Interviewer: The target is a bacterial hemerythrin-like domain-containing protein.

Target sequence: MPAMNSDIKFTINAAFFQEIKEDHQHINELRDKLGALMAEPAALGNHCRRFKRLLAEFRDQLAFHFTLEEAYGYFEDALEGTPWLHGRAGQLRSEHEALYLQLSAIAEKAQDISIDDSSLLEEIAAQYSSFCAAFHSHEKAEMKLILEAMNQDFGEGE

Starting minibinder: MSRRERRRRELKRKYSRAIAEAFELGEQLVEASSSGDSSTVVELKIKFKQKLREAFRLFKRLAAA

Folding the sequences together gives this model.
Amino acid sequence: MPAMNSDIKFTINAAFFQEIKEDHQHINELRDKLGALMAEPAALGNHCRRFKRLLAEFRDQLAFHFTLEEAYGYFEDALEGTPWLHGRAGQLRSEHEALYLQLSAIAEKAQDISIDDSSLLEEIAAQYSSFCAAFHSHEKAEMKLILEAMNQDFGEGE
Amino acid sequence: MSRRERRRRELKRKYSRAIAEAFELGEQLVEASSSGDSSTVVELKIKFKQKLREAFRLFKRLAAA
């Protein structure tokens, strides 16, 4: 291979790229629909069945989302030449299980909602807001890790 | 030590294996696509999605363990 220093690419495998695109689209649709319901908490009781269904869907999609991220190995690929990122990558991977369990607990509690239980609805809304903040922070940290790994010189051993 | 810890370790091994197999299928799929082998691409897409679904179910079981 002449020239161009081995064509270093951060290209996601094409098979995984399609799955990642569909995953991101579905996650964003669920977050948008749930966000719309949460913007009107007093009306949430009138949409109880839809809210329960969307939470269960998001829980399952989140599990698939984390499975997909772990399967294409971007944590491991990103770390191959950057051992100093291993600790942060490990922490981020460990957060997948906790985030899933957090959302799962909210979805389970929501199954008990009735129209007449406004204090349960408010508790669930607060828990969902806290989950959204944690998930957003996790997403930002993952993007930061990927960008840091992409910015590294790959001429190790020089 | 505990029965729960042993169950979780077993699930973790199964999950890790499913993830590794999904990654390998993804690599095989890229290679078949590059070669223009359309029938192999179709076959590998099916296996790839099946393995991702297997790993997804194991993830949920591991988290609940």

Designer: All structures and binding effects here are predicted rather than measured, and could be wrong.

Interviewer: Real talk, is Leu29→Glu + Ala63→Thr in the binder bad news for binding?

Designer: Yes, predicted binding suffers badly. In the parent, Leu29 on the first helix rests against target Ala15, while Ala63 on the second nestles among target Glu97, Tyr100 and Leu101. The variant has no reliable docked position. A charge in a nonpolar spot or a branched side chain in a tight one could be responsible.

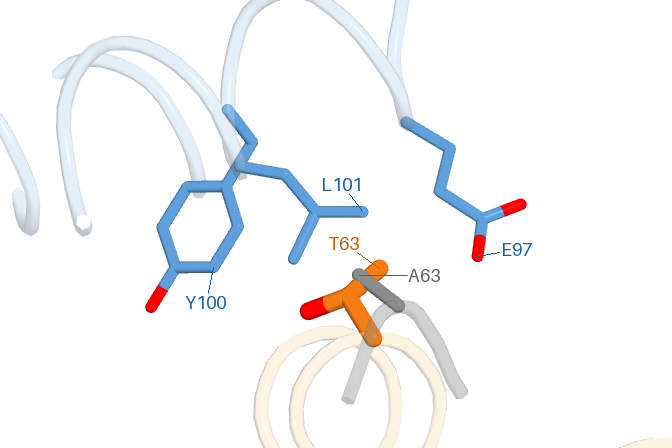
Binder Ala63→Thr beside target Glu97, Tyr100 and Leu101, with the old side chain gray, the new one orange and target residues blue. Dashes in these pictures mark polar contacts in a single prediction; the text goes by what most predictions agree on, which may be fewer bonds.

Interviewer: Say we engineer Tyr15→Phe + Arg53→Val into the binder. Gain, loss, or no real change?

Designer: A large predicted loss. Phe15 still lies against target Glu70, but lacks the hydroxyl for tyrosine's hydrogen bond to it. Neither arginine nor valine at 53 holds a steady contact, and binder Lys60 loses its salt bridge to target Asp60. The missing bonds are plausible causes, though I can't separate the edits.

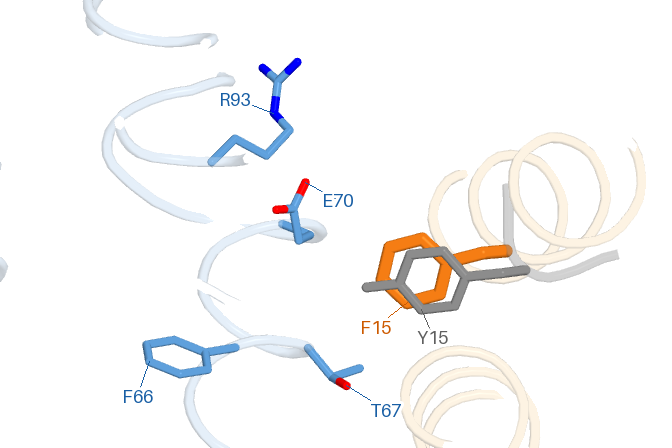
Binder Tyr15→Phe with target Phe66, Thr67, Glu70 and Arg93.

Interviewer: Is complex formation favoured or disfavoured by Tyr15→Arg?

Designer: Strongly disfavoured in the prediction, with no dependable pose. Arginine could in principle pair with target Glu70, but charge apparently can't replace a rigid ring that both packs and hydrogen-bonds there.

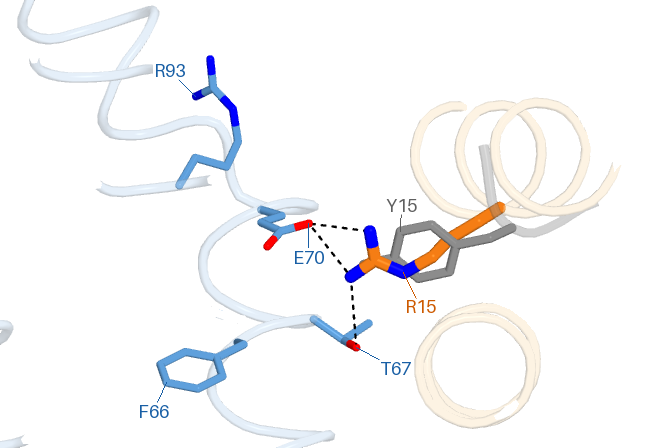
Binder Tyr15→Arg with target Phe66, Thr67, Glu70 and Arg93.

Interviewer: What happens to binding in the Arg53→His variant?

Designer: It likely goes up, and this design becomes the parent. Arginine on the second helix has no stable partner, whereas histidine just grazes target Phe64. A compact ring may suit that aromatic neighbour, though so faint a contact hardly explains the gain.

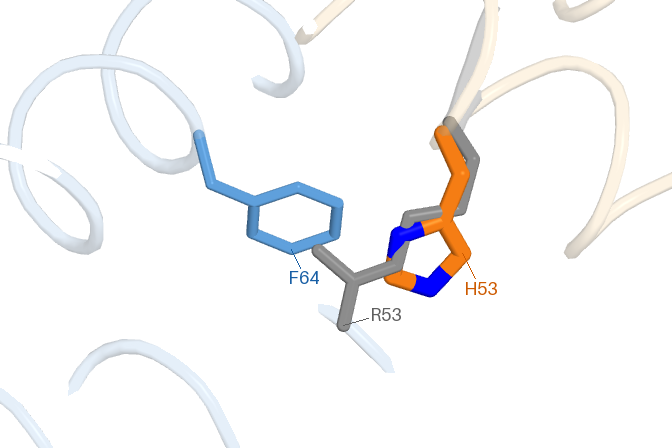
Binder Arg53→His beside target Phe64.

Interviewer: Is Gly26→Ser + Phe56→Ala bad news?

Designer: No, good news: predicted binding rises, and both edits carry forward. Gly26 on the first helix hydrogen-bonds to target Asn13 through its backbone; serine also bonds to Asn13 and adds packing on target Phe16. Phe56 covers target Asp60, Ala63 and Phe64, while alanine sits against Phe64 and Thr67. Binder His53 now settles onto Phe64, and binder Lys49 gains a salt bridge to target Glu22. Less bulk may let the helix seat better, but neither edit can take the credit alone.

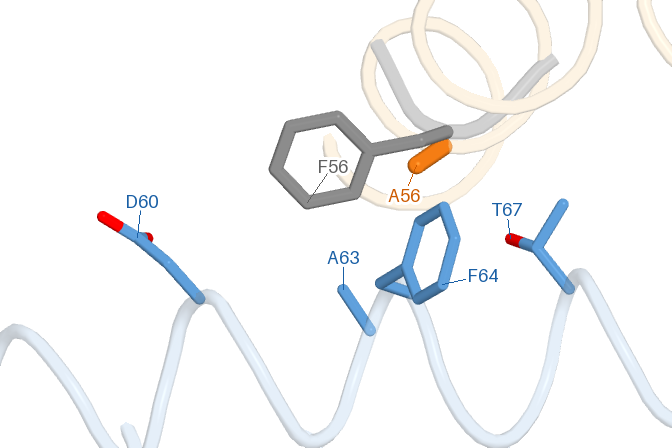
Binder Phe56→Ala with target Asp60, Ala63, Phe64 and Thr67.

Interviewer: Say we put in Phe48→Asn. Gain, loss, or no real change?

Designer: A predicted loss. Phe48, on the second helix, spans target Ala15, Phe16 and Glu19. Asparagine keeps only Phe16 and adds a hydrogen bond to target Tyr72, while binder Phe23 comes away from both those rings. One polar bond seems poor compensation for broad packing.

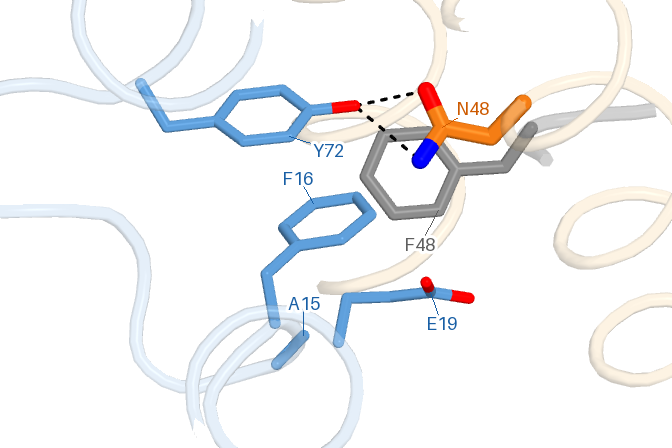
Binder Phe48→Asn with target Ala15, Phe16, Glu19 and Tyr72.

Interviewer: Does Arg8→His + Leu62→Phe favour or disfavour the complex?

Designer: Neither; predicted formation is about the same, so the parent stays. Both positions face target Glu97, from different helices. Arginine's salt bridge becomes a histidine hydrogen bond, while phenylalanine leans on the glutamate that leucine only brushes. The edits could each be harmless, or could cancel.

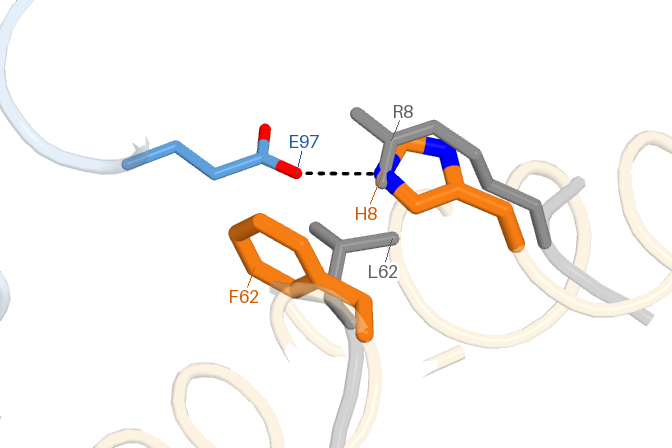
Binder Arg8→His + Leu62→Phe around target Glu97.

Interviewer: What happens to binding with Phe59→His?

Designer: It likely drops sharply. Phe59, on the second helix, fits among target Ala63, Phe66, His96, Glu97 and Tyr100. With histidine, the binder has no convincing placement. A smaller, polar ring probably fills that largely aromatic pocket poorly.

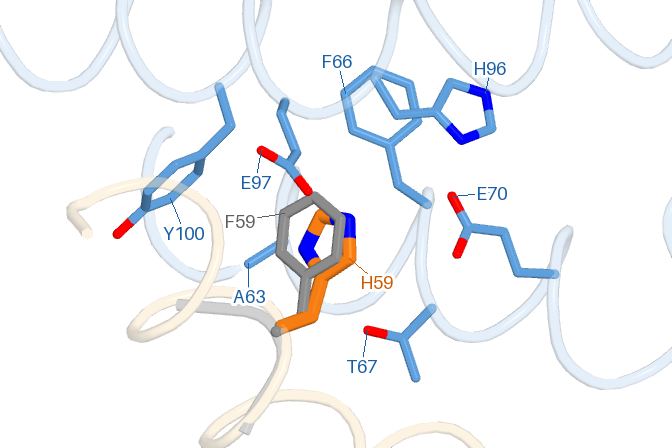
Binder Phe59→His, laid onto the parent's pose, with target Ala63, Phe66, Thr67, Glu70, His96, Glu97 and Tyr100.

Interviewer: Real talk, is Lys49→Ile + Lys60→Arg bad news?

Designer: Yes, predicted binding suffers heavily, and the docking becomes uncertain. In the parent, Lys49 forms salt bridges with target Glu19 and Glu22, which isoleucine cannot do. Lys60 pairs with target Asp60 and lies along target Ala63 and Tyr100; arginine keeps the charge but changes the shape. Either edit could contribute.

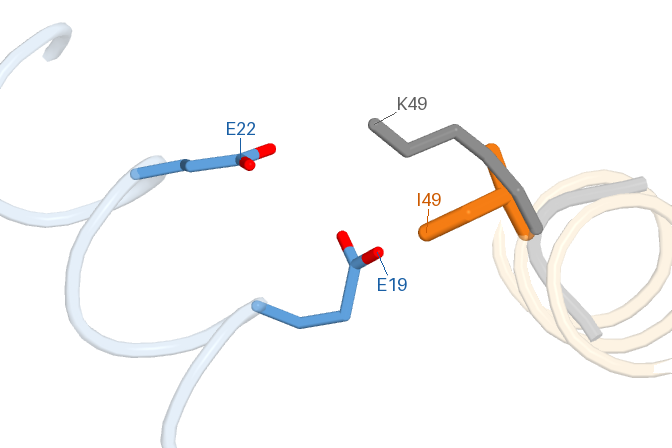
Binder Lys49→Ile, laid onto the parent's pose, with target Glu19 and Glu22.

Interviewer: Say we engineer in Leu52→Arg. Gain, loss, or no real change?

Designer: A large predicted loss. Leu52, midway along the second helix, sits against target Glu19, Phe64 and Leu68. Arginine retains the last two, forms salt bridges with target Glu19 and Asp23, and hydrogen-bonds to the Phe64 backbone. But binder Ser26 loses its bond to target Asn13, and packing shifts around target Thr67. Fitting a long, charged chain into a hydrophobic spot may cost more than the new bonds repay.

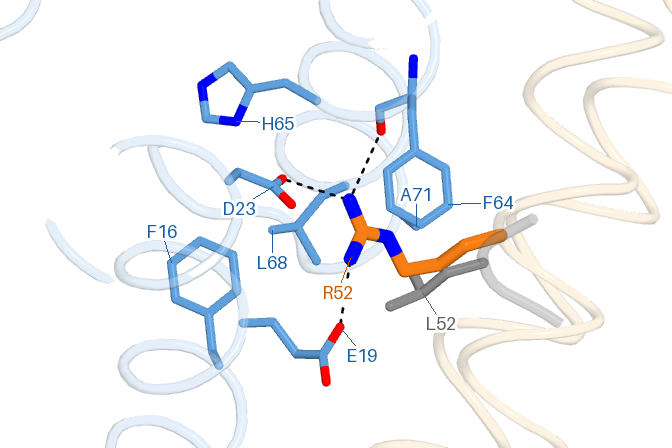
Binder Leu52→Arg with target Phe16, Glu19, Asp23, Phe64, His65, Leu68 and Ala71.

Interviewer: Is complex formation favoured or disfavoured by Leu62→Gln?

Designer: Neither; it's predicted to be essentially unaffected, and the parent stays. Both side chains only skim target Glu97, although binder Phe23 loses contact with target Tyr72. Position 62 seems peripheral enough to accept polar or nonpolar residues.

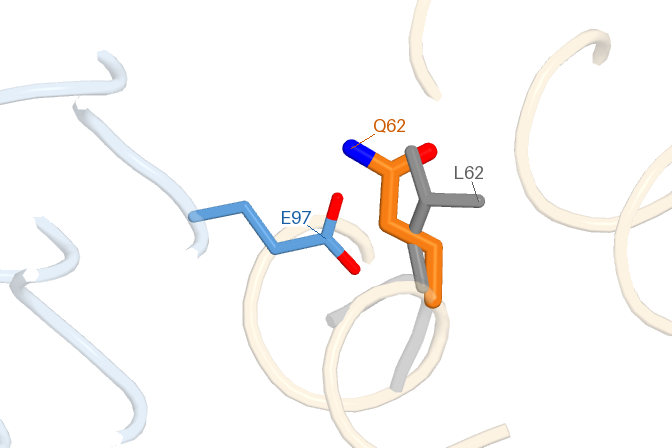
Binder Leu62→Gln beside target Glu97.

Interviewer: What happens in the Phe48→Trp variant?

Designer: Binding likely goes down. Tryptophan reaches the same target Ala15, Phe16 and Glu19, but its neighbours give way. Binder Phe23 leaves target Phe16, Lys49 loses its bridge to target Glu22, and Leu52 lifts off target Glu19. The larger ring may crowd the site.

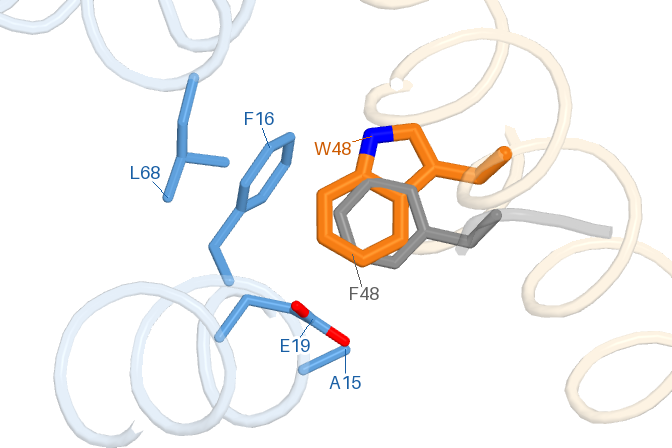
Binder Phe48→Trp with target Ala15, Phe16, Glu19 and Leu68.

Interviewer: Is Ala56→Lys + Phe59→Gln bad news for binding?

Designer: Yes, very bad in the prediction, with no trustworthy pose. Lysine puts length and charge where alanine fits against target Phe64 and Thr67. Glutamine removes the ring from the pocket by target Phe66 and Tyr100. Both are plausible problems, and their shares are unknown.

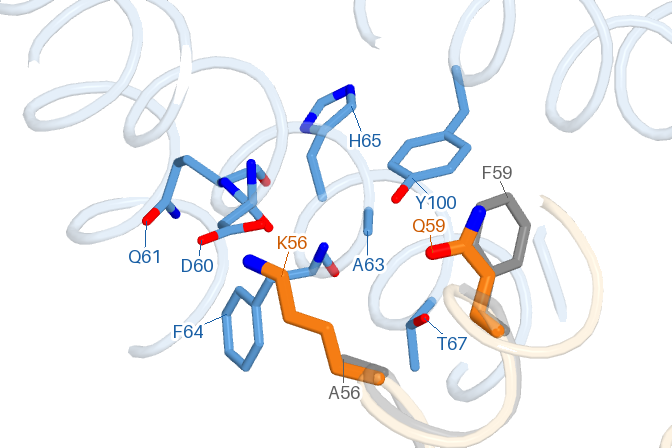
Binder Ala56→Lys + Phe59→Gln, laid onto the parent's pose, with target Asp60, Gln61, Ala63, Phe64, His65, Thr67 and Tyr100.

Interviewer: Say we introduce Phe48→Tyr + Lys60→Ser. Gain, loss, or no real change?

Designer: A steep predicted loss. Tyrosine keeps target Ala15 and Glu19 but loses Phe16. Serine touches and hydrogen-bonds to target Tyr100, but gives up lysine's salt bridge to target Asp60 and its contact with target Ala63. Two sites change, so I can't blame just one.

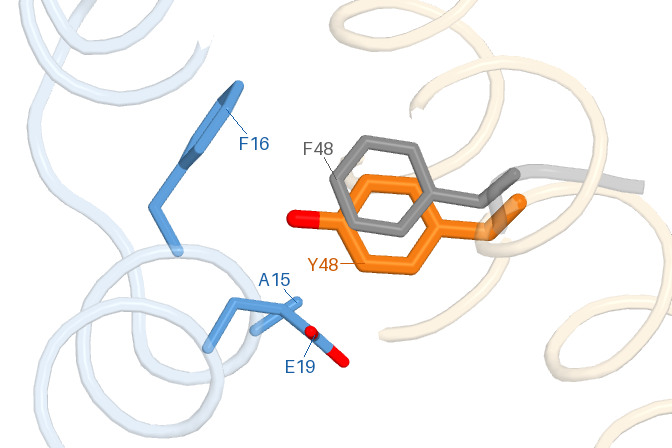
Binder Phe48→Tyr with target Ala15, Phe16 and Glu19.

Interviewer: Does Phe48→Val favour or disfavour the complex?

Designer: The prediction disfavours it. Of phenylalanine's three partners, valine reaches only target Phe16. The first helix's contacts shift too: binder Phe23 and Val30 pick up target Ile12 and Thr11, while Ser26 and Leu29 let go of target Asn13 and Ala15. With asparagine and tryptophan also falling short, this site seems to need phenylalanine's size and shape.

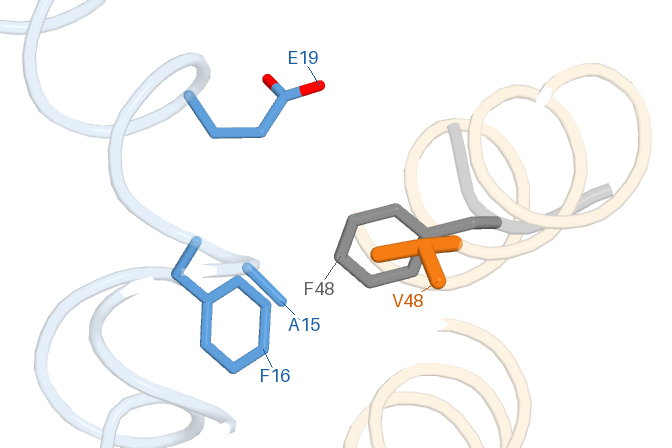
Binder Phe48→Val with target Ala15, Phe16 and Glu19.

Interviewer: What happens to binding with Phe59→Val?

Designer: It likely goes down. Valine retains target Ala63 but no longer reaches Phe66, His96, Glu97 or Tyr100, and binder Ala56 slips off target Thr67. The pocket is probably left underfilled.

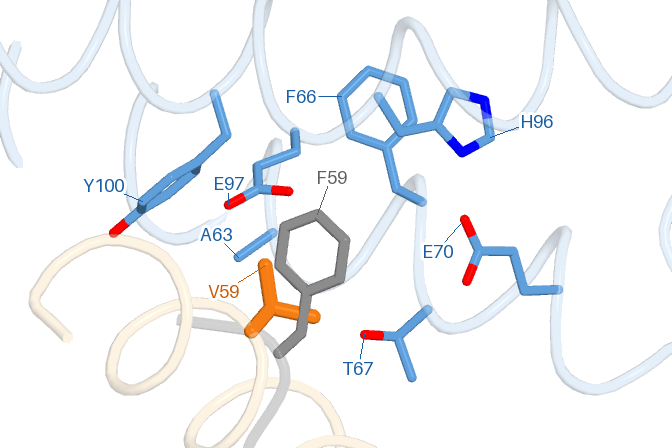
Binder Phe59→Val with target Ala63, Phe66, Thr67, Glu70, His96, Glu97 and Tyr100.

Interviewer: Real talk, is Phe59→Leu bad news?

Designer: Yes, predicted binding suffers severely, and no credible pose emerges. Leucine is hydrophobic, but the pocket by target Phe66 and Tyr100 appears to prefer a flat, nonpolar ring. The contacts don't explain why it fares worse than the smaller valine.

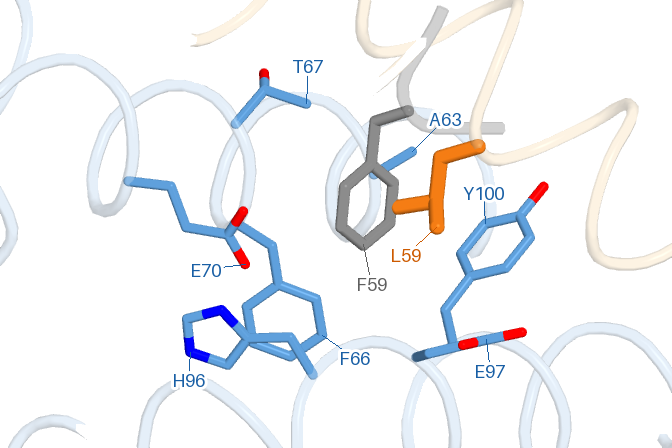
Binder Phe59→Leu with target Ala63, Phe66, Thr67, Glu70, His96, Glu97 and Tyr100.

Interviewer: Say we engineer in His53→Phe. Gain, loss, or no real change?

Designer: No real change is predicted, so histidine stays. Either ring rests on target Phe64, which suggests that histidine's polar atoms aren't essential there.

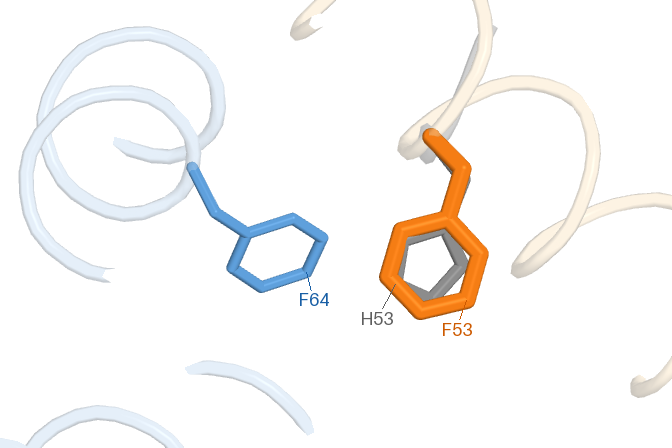
Binder His53→Phe beside target Phe64.

Interviewer: Which design comes out best overall?

Designer: The one carrying Gly26→Ser + Arg53→His + Phe56→Ala. It is predicted to bind far better than the start, with a confidently modelled interface.

Its sequence: MSRRERRRRELKRKYSRAIAEAFELSEQLVEASSSGDSSTVVELKIKFKQKLHEAARLFKRLAAA

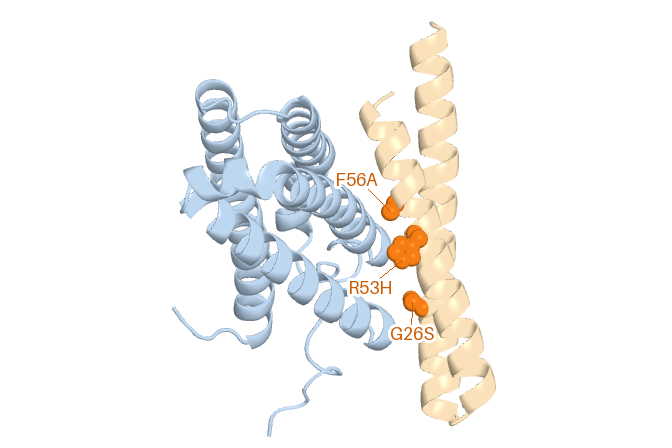
The whole final complex, with the target pale blue, the binder pale orange and side chains that differ from the start as orange spheres.

Interviewer: What does this target want from a binder?

Designer: The predictions favour well-fitted nonpolar side chains along the second helix: Phe48 against target Ala15 and Phe16, Leu52 against target Phe64 and Leu68, and Phe59 in the pocket by target Phe66, His96 and Tyr100. A ring at 53 suits target Phe64. Small residues at 26 and 56, serine and alanine, do well as a pair.

Around that packing, they favour partners for the target's acids: Tyr15 for Glu70, Lys49 for Glu19 and Glu22, and Lys60 for Asp60. The evidence for the lysines comes only from paired edits, as does the case for keeping binder Leu29 and Ala63. Position 62 looks tolerant, and Arg8 may be replaceable.

They argue against arginine at 15 or 52, and against swapping out Phe48 or Phe59, even for another ring or another hydrophobic residue. In these models, a new hydrogen bond or salt bridge doesn't make up for disturbed packing.